# Nanobody swaps against a putative replication termination protein

The target was the putative replication termination protein of Jenstvirus jenst.

Target sequence: MMKRNNRERNFLTKQRAFLKVYLITKIKKGRSYGLQLARELADEFIRDGFVPTSAEVYRSLDELVEQGIVSRHTQLQEGTEKKPIIIYKISDLHRADSYLQLVQQDLKRSQRLIEKALKDNFHK

Starting nanobody: QVQLQESGGGLVQAGSSLRLACAATGSIDSLVFMGWYRQAPGKQRGMVAIIDDDDDTDYADSVKGRFTISRDNAKNTVYLQMNSLKPEDTATYYCHAVLEVTLSGRSLAAEYWGQGTQVTVSS

The two are predicted to dock like this:
Amino acid sequence: MMKRNNRERNFLTKQRAFLKVYLITKIKKGRSYGLQLARELADEFIRDGFVPTSAEVYRSLDELVEQGIVSRHTQLQEGTEKKPIIIYKISDLHRADSYLQLVQQDLKRSQRLIEKALKDNFHK
Amino acid sequence: QVQLQESGGGLVQAGSSLRLACAATGSIDSLVFMGWYRQAPGKQRGMVAIIDDDDDTDYADSVKGRFTISRDNAKNTVYLQMNSLKPEDTATYYCHAVLEVTLSGRSLAAEYWGQGTQVTVSS
Repeated sequence: MMKRNNRERNFLTKQRAFLKVYLITKIKKGRSYGLQLARELADEFIRDGFVPTSAEVYRSLDELVEQGIVSRHTQLQEGTEKKPIIIYKISDLHRADSYLQLVQQDLKRSQRLIEKALKDNFHK
Repeated sequence: QVQLQESGGGLVQAGSSLRLACAATGSIDSLVFMGWYRQAPGKQRGMVAIIDDDDDTDYADSVKGRFTISRDNAKNTVYLQMNSLKPEDTATYYCHAVLEVTLSGRSLAAEYWGQGTQVTVSS
């Protein structure tokens, strides 16, 4: 296996991949709106110091679109003045599940390495 | 309604710099972010750079270190400083803005696009 160039360290979960797992999962469950996703994630993780910016959330969504996992649509809403609303949907469920499986493996590895480091180096 | 006007495109030699500007007019008080996308012939439109309401930025990997997005103090004009231009940067560059709208008690994102400005980088 070739050594990865990783500013975030090889054995730790990358913040971008962690974010993408939650985006995919929420979209699979019926979320379609990027601002709703961003607000929900911020509320859920603010206590742990993980507060993704709107730029990070939308960049991550665009990367998922580039990967063929998510599709991005602009829909005019019904009414007197129609707004061009951005909607996200799963584009390819197989690609989504494959991505989730890969990140799951990385999360489990990171968990083992963190647990080992804490056990070996930090007592009392 | 928001309107976006791009400027600054052109034909330049590789290694040169260009600065694109995009002015947003209309009701921008609910602006969430602005950014730049680009589309080369035969390719899909892809994000280049984004700047949000808190001035946090993100970039496509292919332009990191060469391109810088910034915004004026009034928050209605964004700039894309493009340094060390390469032939593969040749594309139509589109300004993009996303505004928050509230519909039925939900916060939704509405998007608006400019007409595009051509950037051509020759060898």

All structures and outcomes here came from computed predictions, not from measurement.

## 1. H96E

Predicted binding strength for the H96E candidate was higher than for the starting nanobody. In CDR3, histidine had hydrogen-bonded to target R72, and glutamate made this a salt bridge, the likely source of the gain. Binder Y37 also moved its hydrogen bond from target D62 to R72. This became the working design.

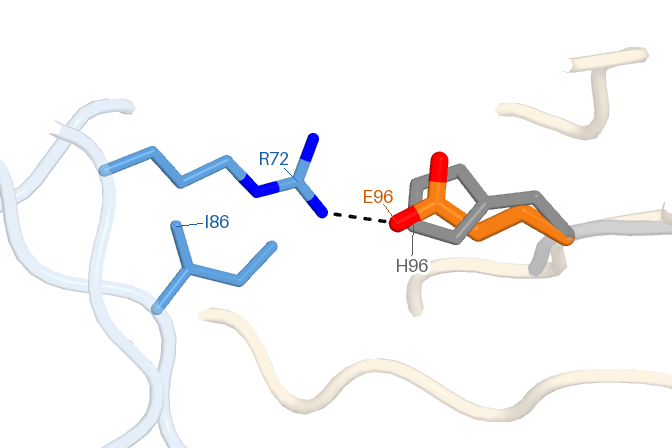
H96E is shown with the old side chain gray, the new one orange, and target R72 and I86 blue. Dashes in these pictures mark polar contacts in a single prediction; only those that persist from model to model count as bonds in the text.

## 2. L108I

Introduced into the working design, L108I produced a loss in predicted binding. Both isomers lay against target Y33 and I85, but nearby CDR3 residue L103 lost contact with I85. Branching closer to the backbone may have disturbed their shared packing.

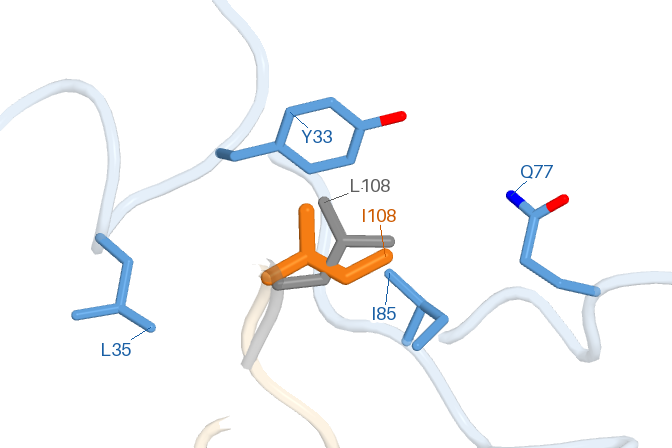
L108I appears with target Y33, L35, Q77 and I85.

## 3. E111I

Next came E111I, which greatly worsened modelled binding. Isoleucine kept this CDR3 position's backbone hydrogen bond with target P84, but lost the salt bridge to R72 and the hydrogen bond to T74. Nonpolar packing apparently could not replace the carboxylate.

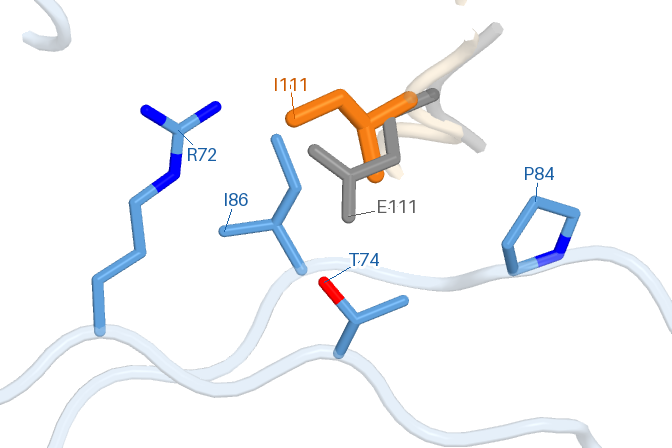
E111I is drawn with target R72, T74, P84 and I86.

## 4. D58W

For the D58W candidate, computed binding strength held about steady. This CDR2 position gave up a salt bridge with target R16, while the ring spread over A55, E56 and R59. The two effects may have cancelled, and the swap was not kept.

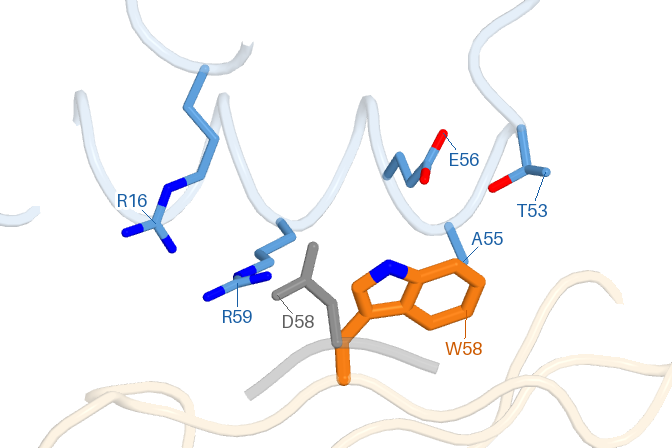
D58W is shown with target R16, A55, E56 and R59.

## 5. S107K

Against the working design, S107K was predicted to leave binding about the same. The CDR3 serine only grazed target L35 and R39, and lysine only grazed L35, so little contact was at stake. Serine stayed.

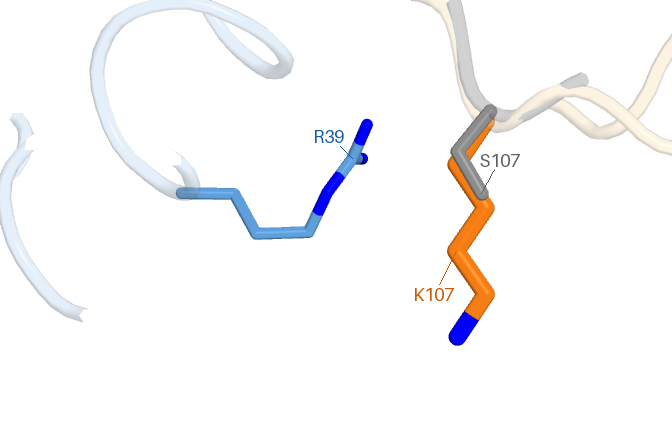
S107K appears with target R39.

## 6. D56S

Modelled binding for the D56S candidate seemed level with the working design. Either side chain at this CDR2 position rested on target T53, suggesting that the contact needed no charge. Aspartate was retained.

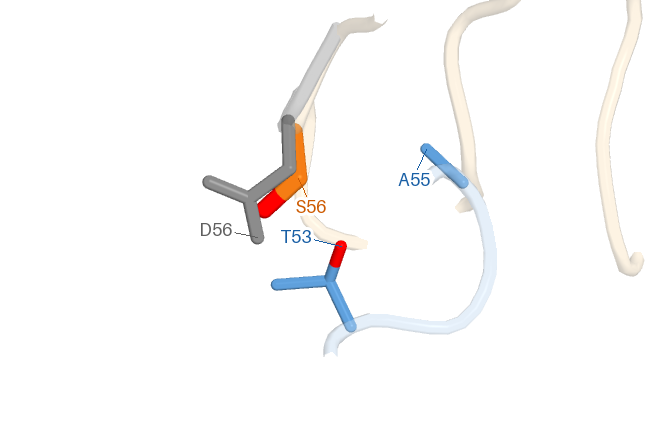
D56S is drawn with target T53 and A55.

## 7. F33M

Placed in CDR1, F33M produced a drop in predicted binding. Methionine still met target Y58, but a flexible chain probably matched that aromatic surface less well than a flat ring. Binder D52 also stopped packing against target S54.

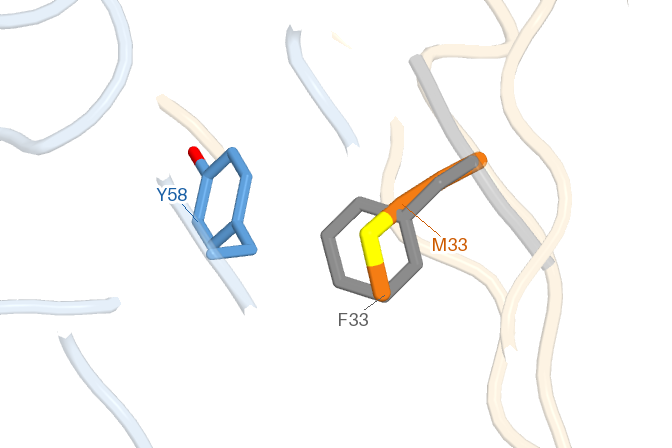
F33M is shown with target Y58.

## 8. D58F

The next swap was D58F, which left computed binding much as it was. Like tryptophan, phenylalanine traded the salt bridge with target R16 for contact across A55, E56 and R59. It was not carried forward.

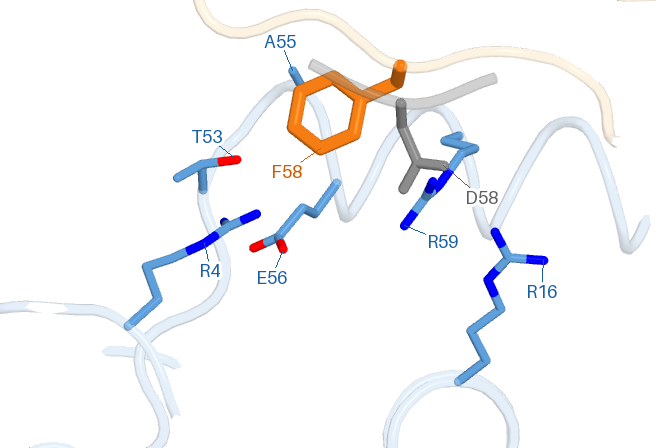
D58F appears with target R16, A55, E56 and R59.

## 9. D52Y

For the D52Y candidate, predicted binding strength grew. This CDR2 position lost its hydrogen bonds to the backbone of target S54 and A55, keeping only packing against A55. However, binder D56 and D58 formed salt bridges with target R59, and binder V32 reached target Y58, so the benefit may have been indirect. The swap joined the working design.

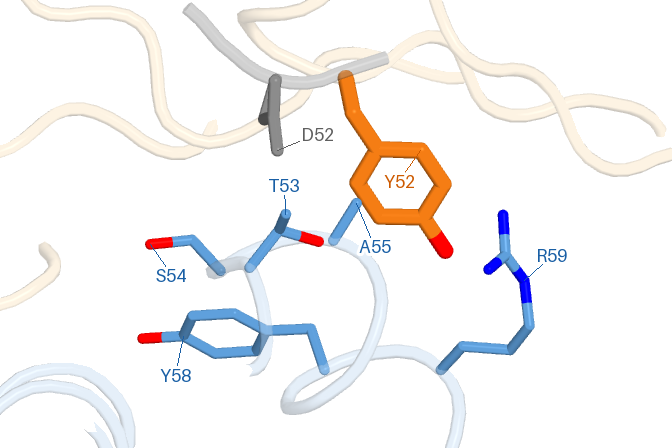
D52Y is drawn with target S54, A55, Y58 and R59.

## 10. Y52I

Against the updated working design, Y52I was predicted to make a poorer binder. Isoleucine touched target S54 and A55, but the nanobody shifted, losing the salt bridges to target R59 and the contact between binder V32 and target Y58. Tyrosine seemed to support that arrangement.

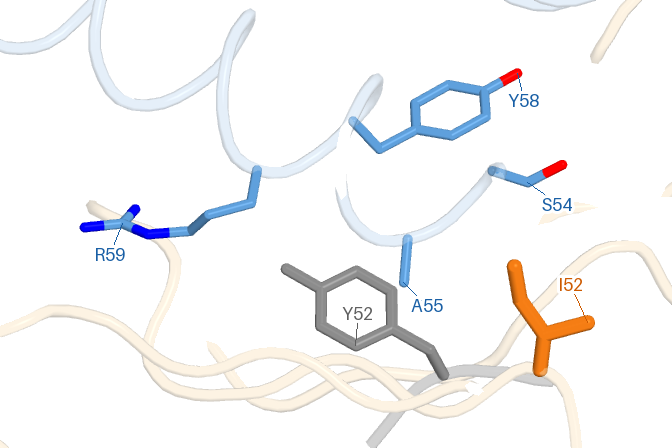
Y52I is shown with target S54, A55, Y58 and R59.

## 11. F33K

Computed binding strength for the F33K candidate was lower than for the working design. Lysine gained a salt bridge with target D62, but gave up packing against Y58 and brought a positive charge close to R72. Lost packing and repulsion plausibly outweighed the new pairing.

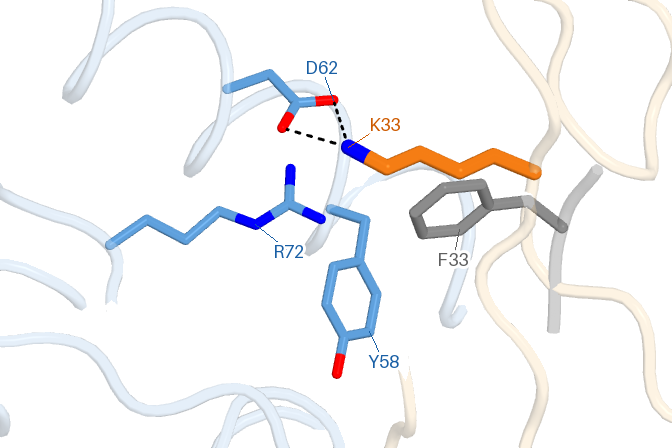
F33K appears with target Y58, D62 and R72.

## 12. F33M

Introduced again, now alongside binder Y52, F33M produced a loss in modelled binding. Contact with target Y58 persisted and nothing changed elsewhere, so the contacts alone did not explain the result. It did fit a preference for an aromatic ring, and phenylalanine stayed.

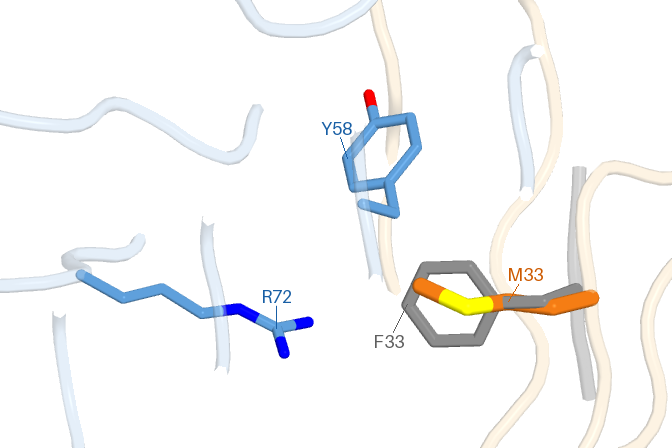
F33M is drawn with target Y58 and R72.

## 13. L103P

Then came L103P, which made little difference to predicted binding. The CDR3 leucine had lain against target Q77, K83 and I85, whereas proline met T80. New hydrogen bonds from binder R106 to target Y33 and from binder S107 to target R39 may have compensated. Leucine was kept.

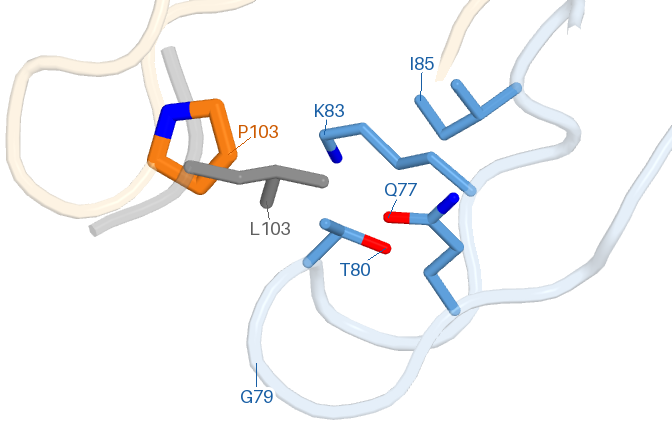
L103P is shown with target Q77, T80, K83 and I85.

## 14. D54W

For the D54W candidate, expected binding strength shrank sharply. The CDR2 aspartate had only brushed target T53 and A55. With tryptophan, the complex could not be modelled reliably, so crowding by the large ring remained only a possible cause.

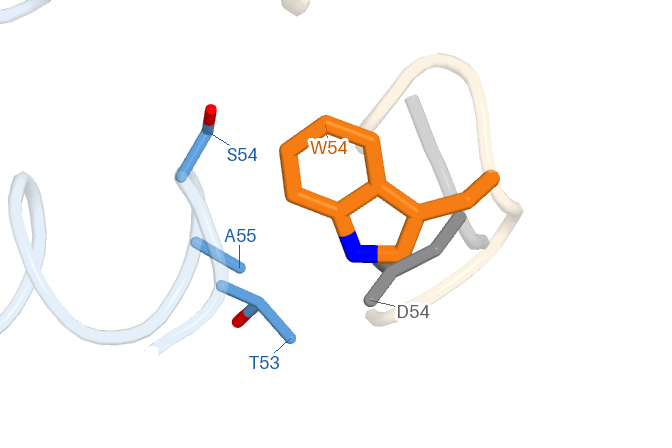
D54W is laid onto the earlier design's pose, with target T53, S54 and A55.

## 15. D58G

Against the working design, D58G was predicted to leave binding essentially unchanged. Glycine lost the salt bridge with target R59 and made no lasting contact. Gains elsewhere, including binder Y37 with target R72 and binder Y52 with target Y58, perhaps offset this. The swap was not adopted.

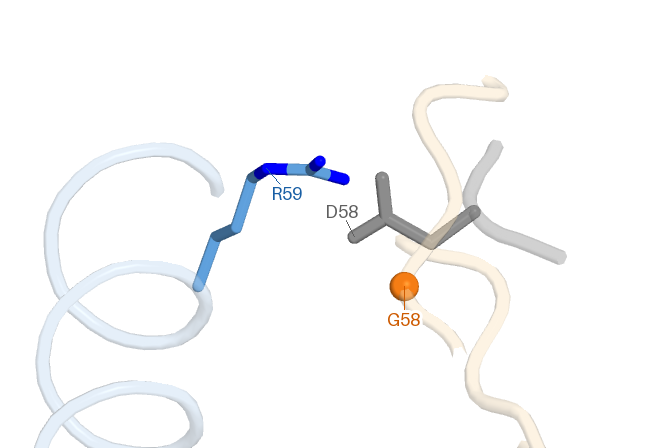
D58G appears with target R59.

## 16. A109K

Predicted binding strength for the A109K candidate was far below that of the working design. The CDR3 alanine had sat against target L35 while its backbone hydrogen-bonded to that of I86. Lysine yielded no trustworthy binding geometry, possibly because a long, charged side chain could not fit where the backbones met.

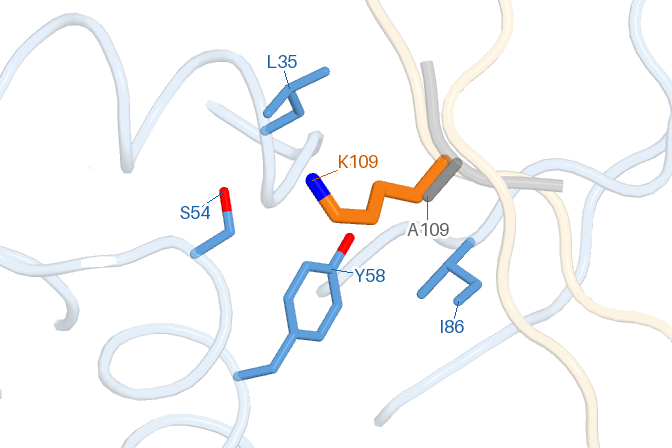
A109K is drawn with target L35, S54, Y58 and I86.

## 17. D58L

Introduced into the working design, D58L produced a gain in computed binding. Leucine gave up the salt bridge with target R59 and settled against D62 and E63. Along the same helix, binder I50 reached target D62 and framework M47 reached target E66. An uncharged, medium-sized side chain probably suited this acidic stretch better than aspartate. The swap was kept.

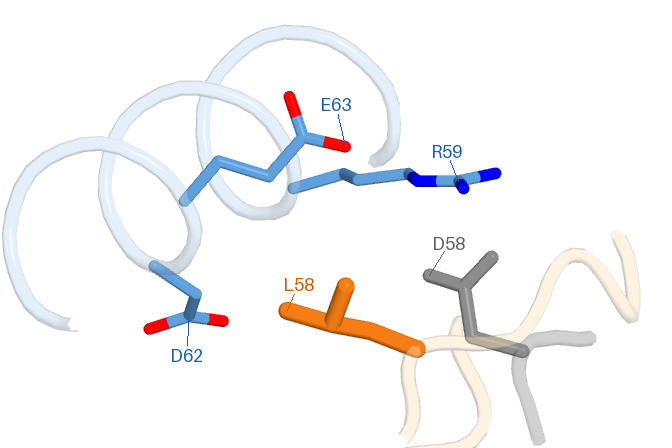
D58L is shown with target R59, D62 and E63.

## 18. Y52F

The next candidate carried Y52F, which worsened predicted binding. By now, binder Y52 lay against target A55, Y58 and R59 and hydrogen-bonded to D62. Phenylalanine preserved the packing but lost that bond, pointing to a contribution from the hydroxyl. Tyrosine stayed.

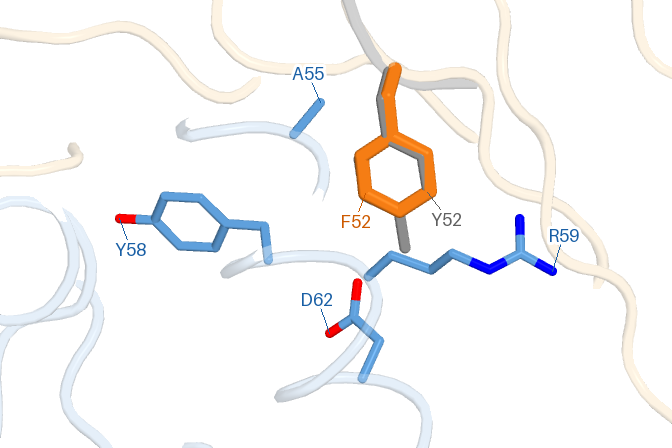
Y52F appears with target A55, Y58, R59 and D62.

## The final design

The best design carried H96E, D52Y and D58L. It was predicted to bind far better than the starting nanobody, with a confidently modelled interface.

Final sequence: QVQLQESGGGLVQAGSSLRLACAATGSIDSLVFMGWYRQAPGKQRGMVAIIYDDDDTLYADSVKGRFTISRDNAKNTVYLQMNSLKPEDTATYYCEAVLEVTLSGRSLAAEYWGQGTQVTVSS

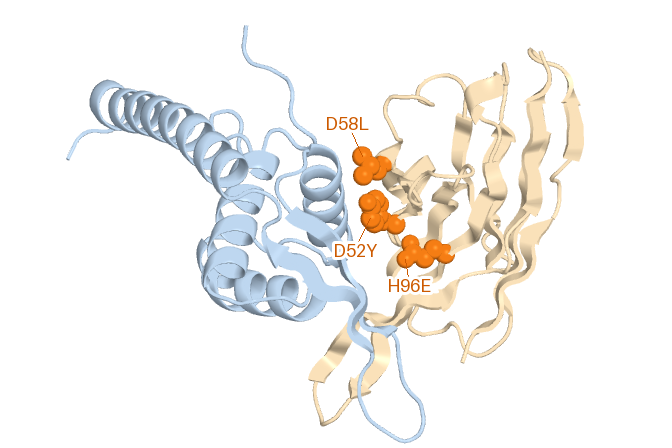
The whole final complex shows the target in pale blue, the binder in pale orange, and side chains that differ from the start as orange spheres.

## What the predictions favored

In CDR3, the predictions favored glutamates at 96 and 111, both paired with target R72. They also preferred leucine to isoleucine at binder 108, against target Y33 and I85, and alanine to lysine at binder 109, where the backbones met.

Along the target helix spanning A55 to E66, they favored phenylalanine at binder 33 for packing against target Y58, tyrosine at binder 52 for both its ring and its hydroxyl, and leucine at binder 58. Aromatics and glycine at that last position had only matched aspartate.

The binder swaps to avoid most were E111I, D54W and A109K, followed by L108I, methionine or lysine at 33, and isoleucine or phenylalanine at 52. D56S, L103P and S107K were tolerated without predicted benefit, although D56S was tried before that aspartate paired with target R59.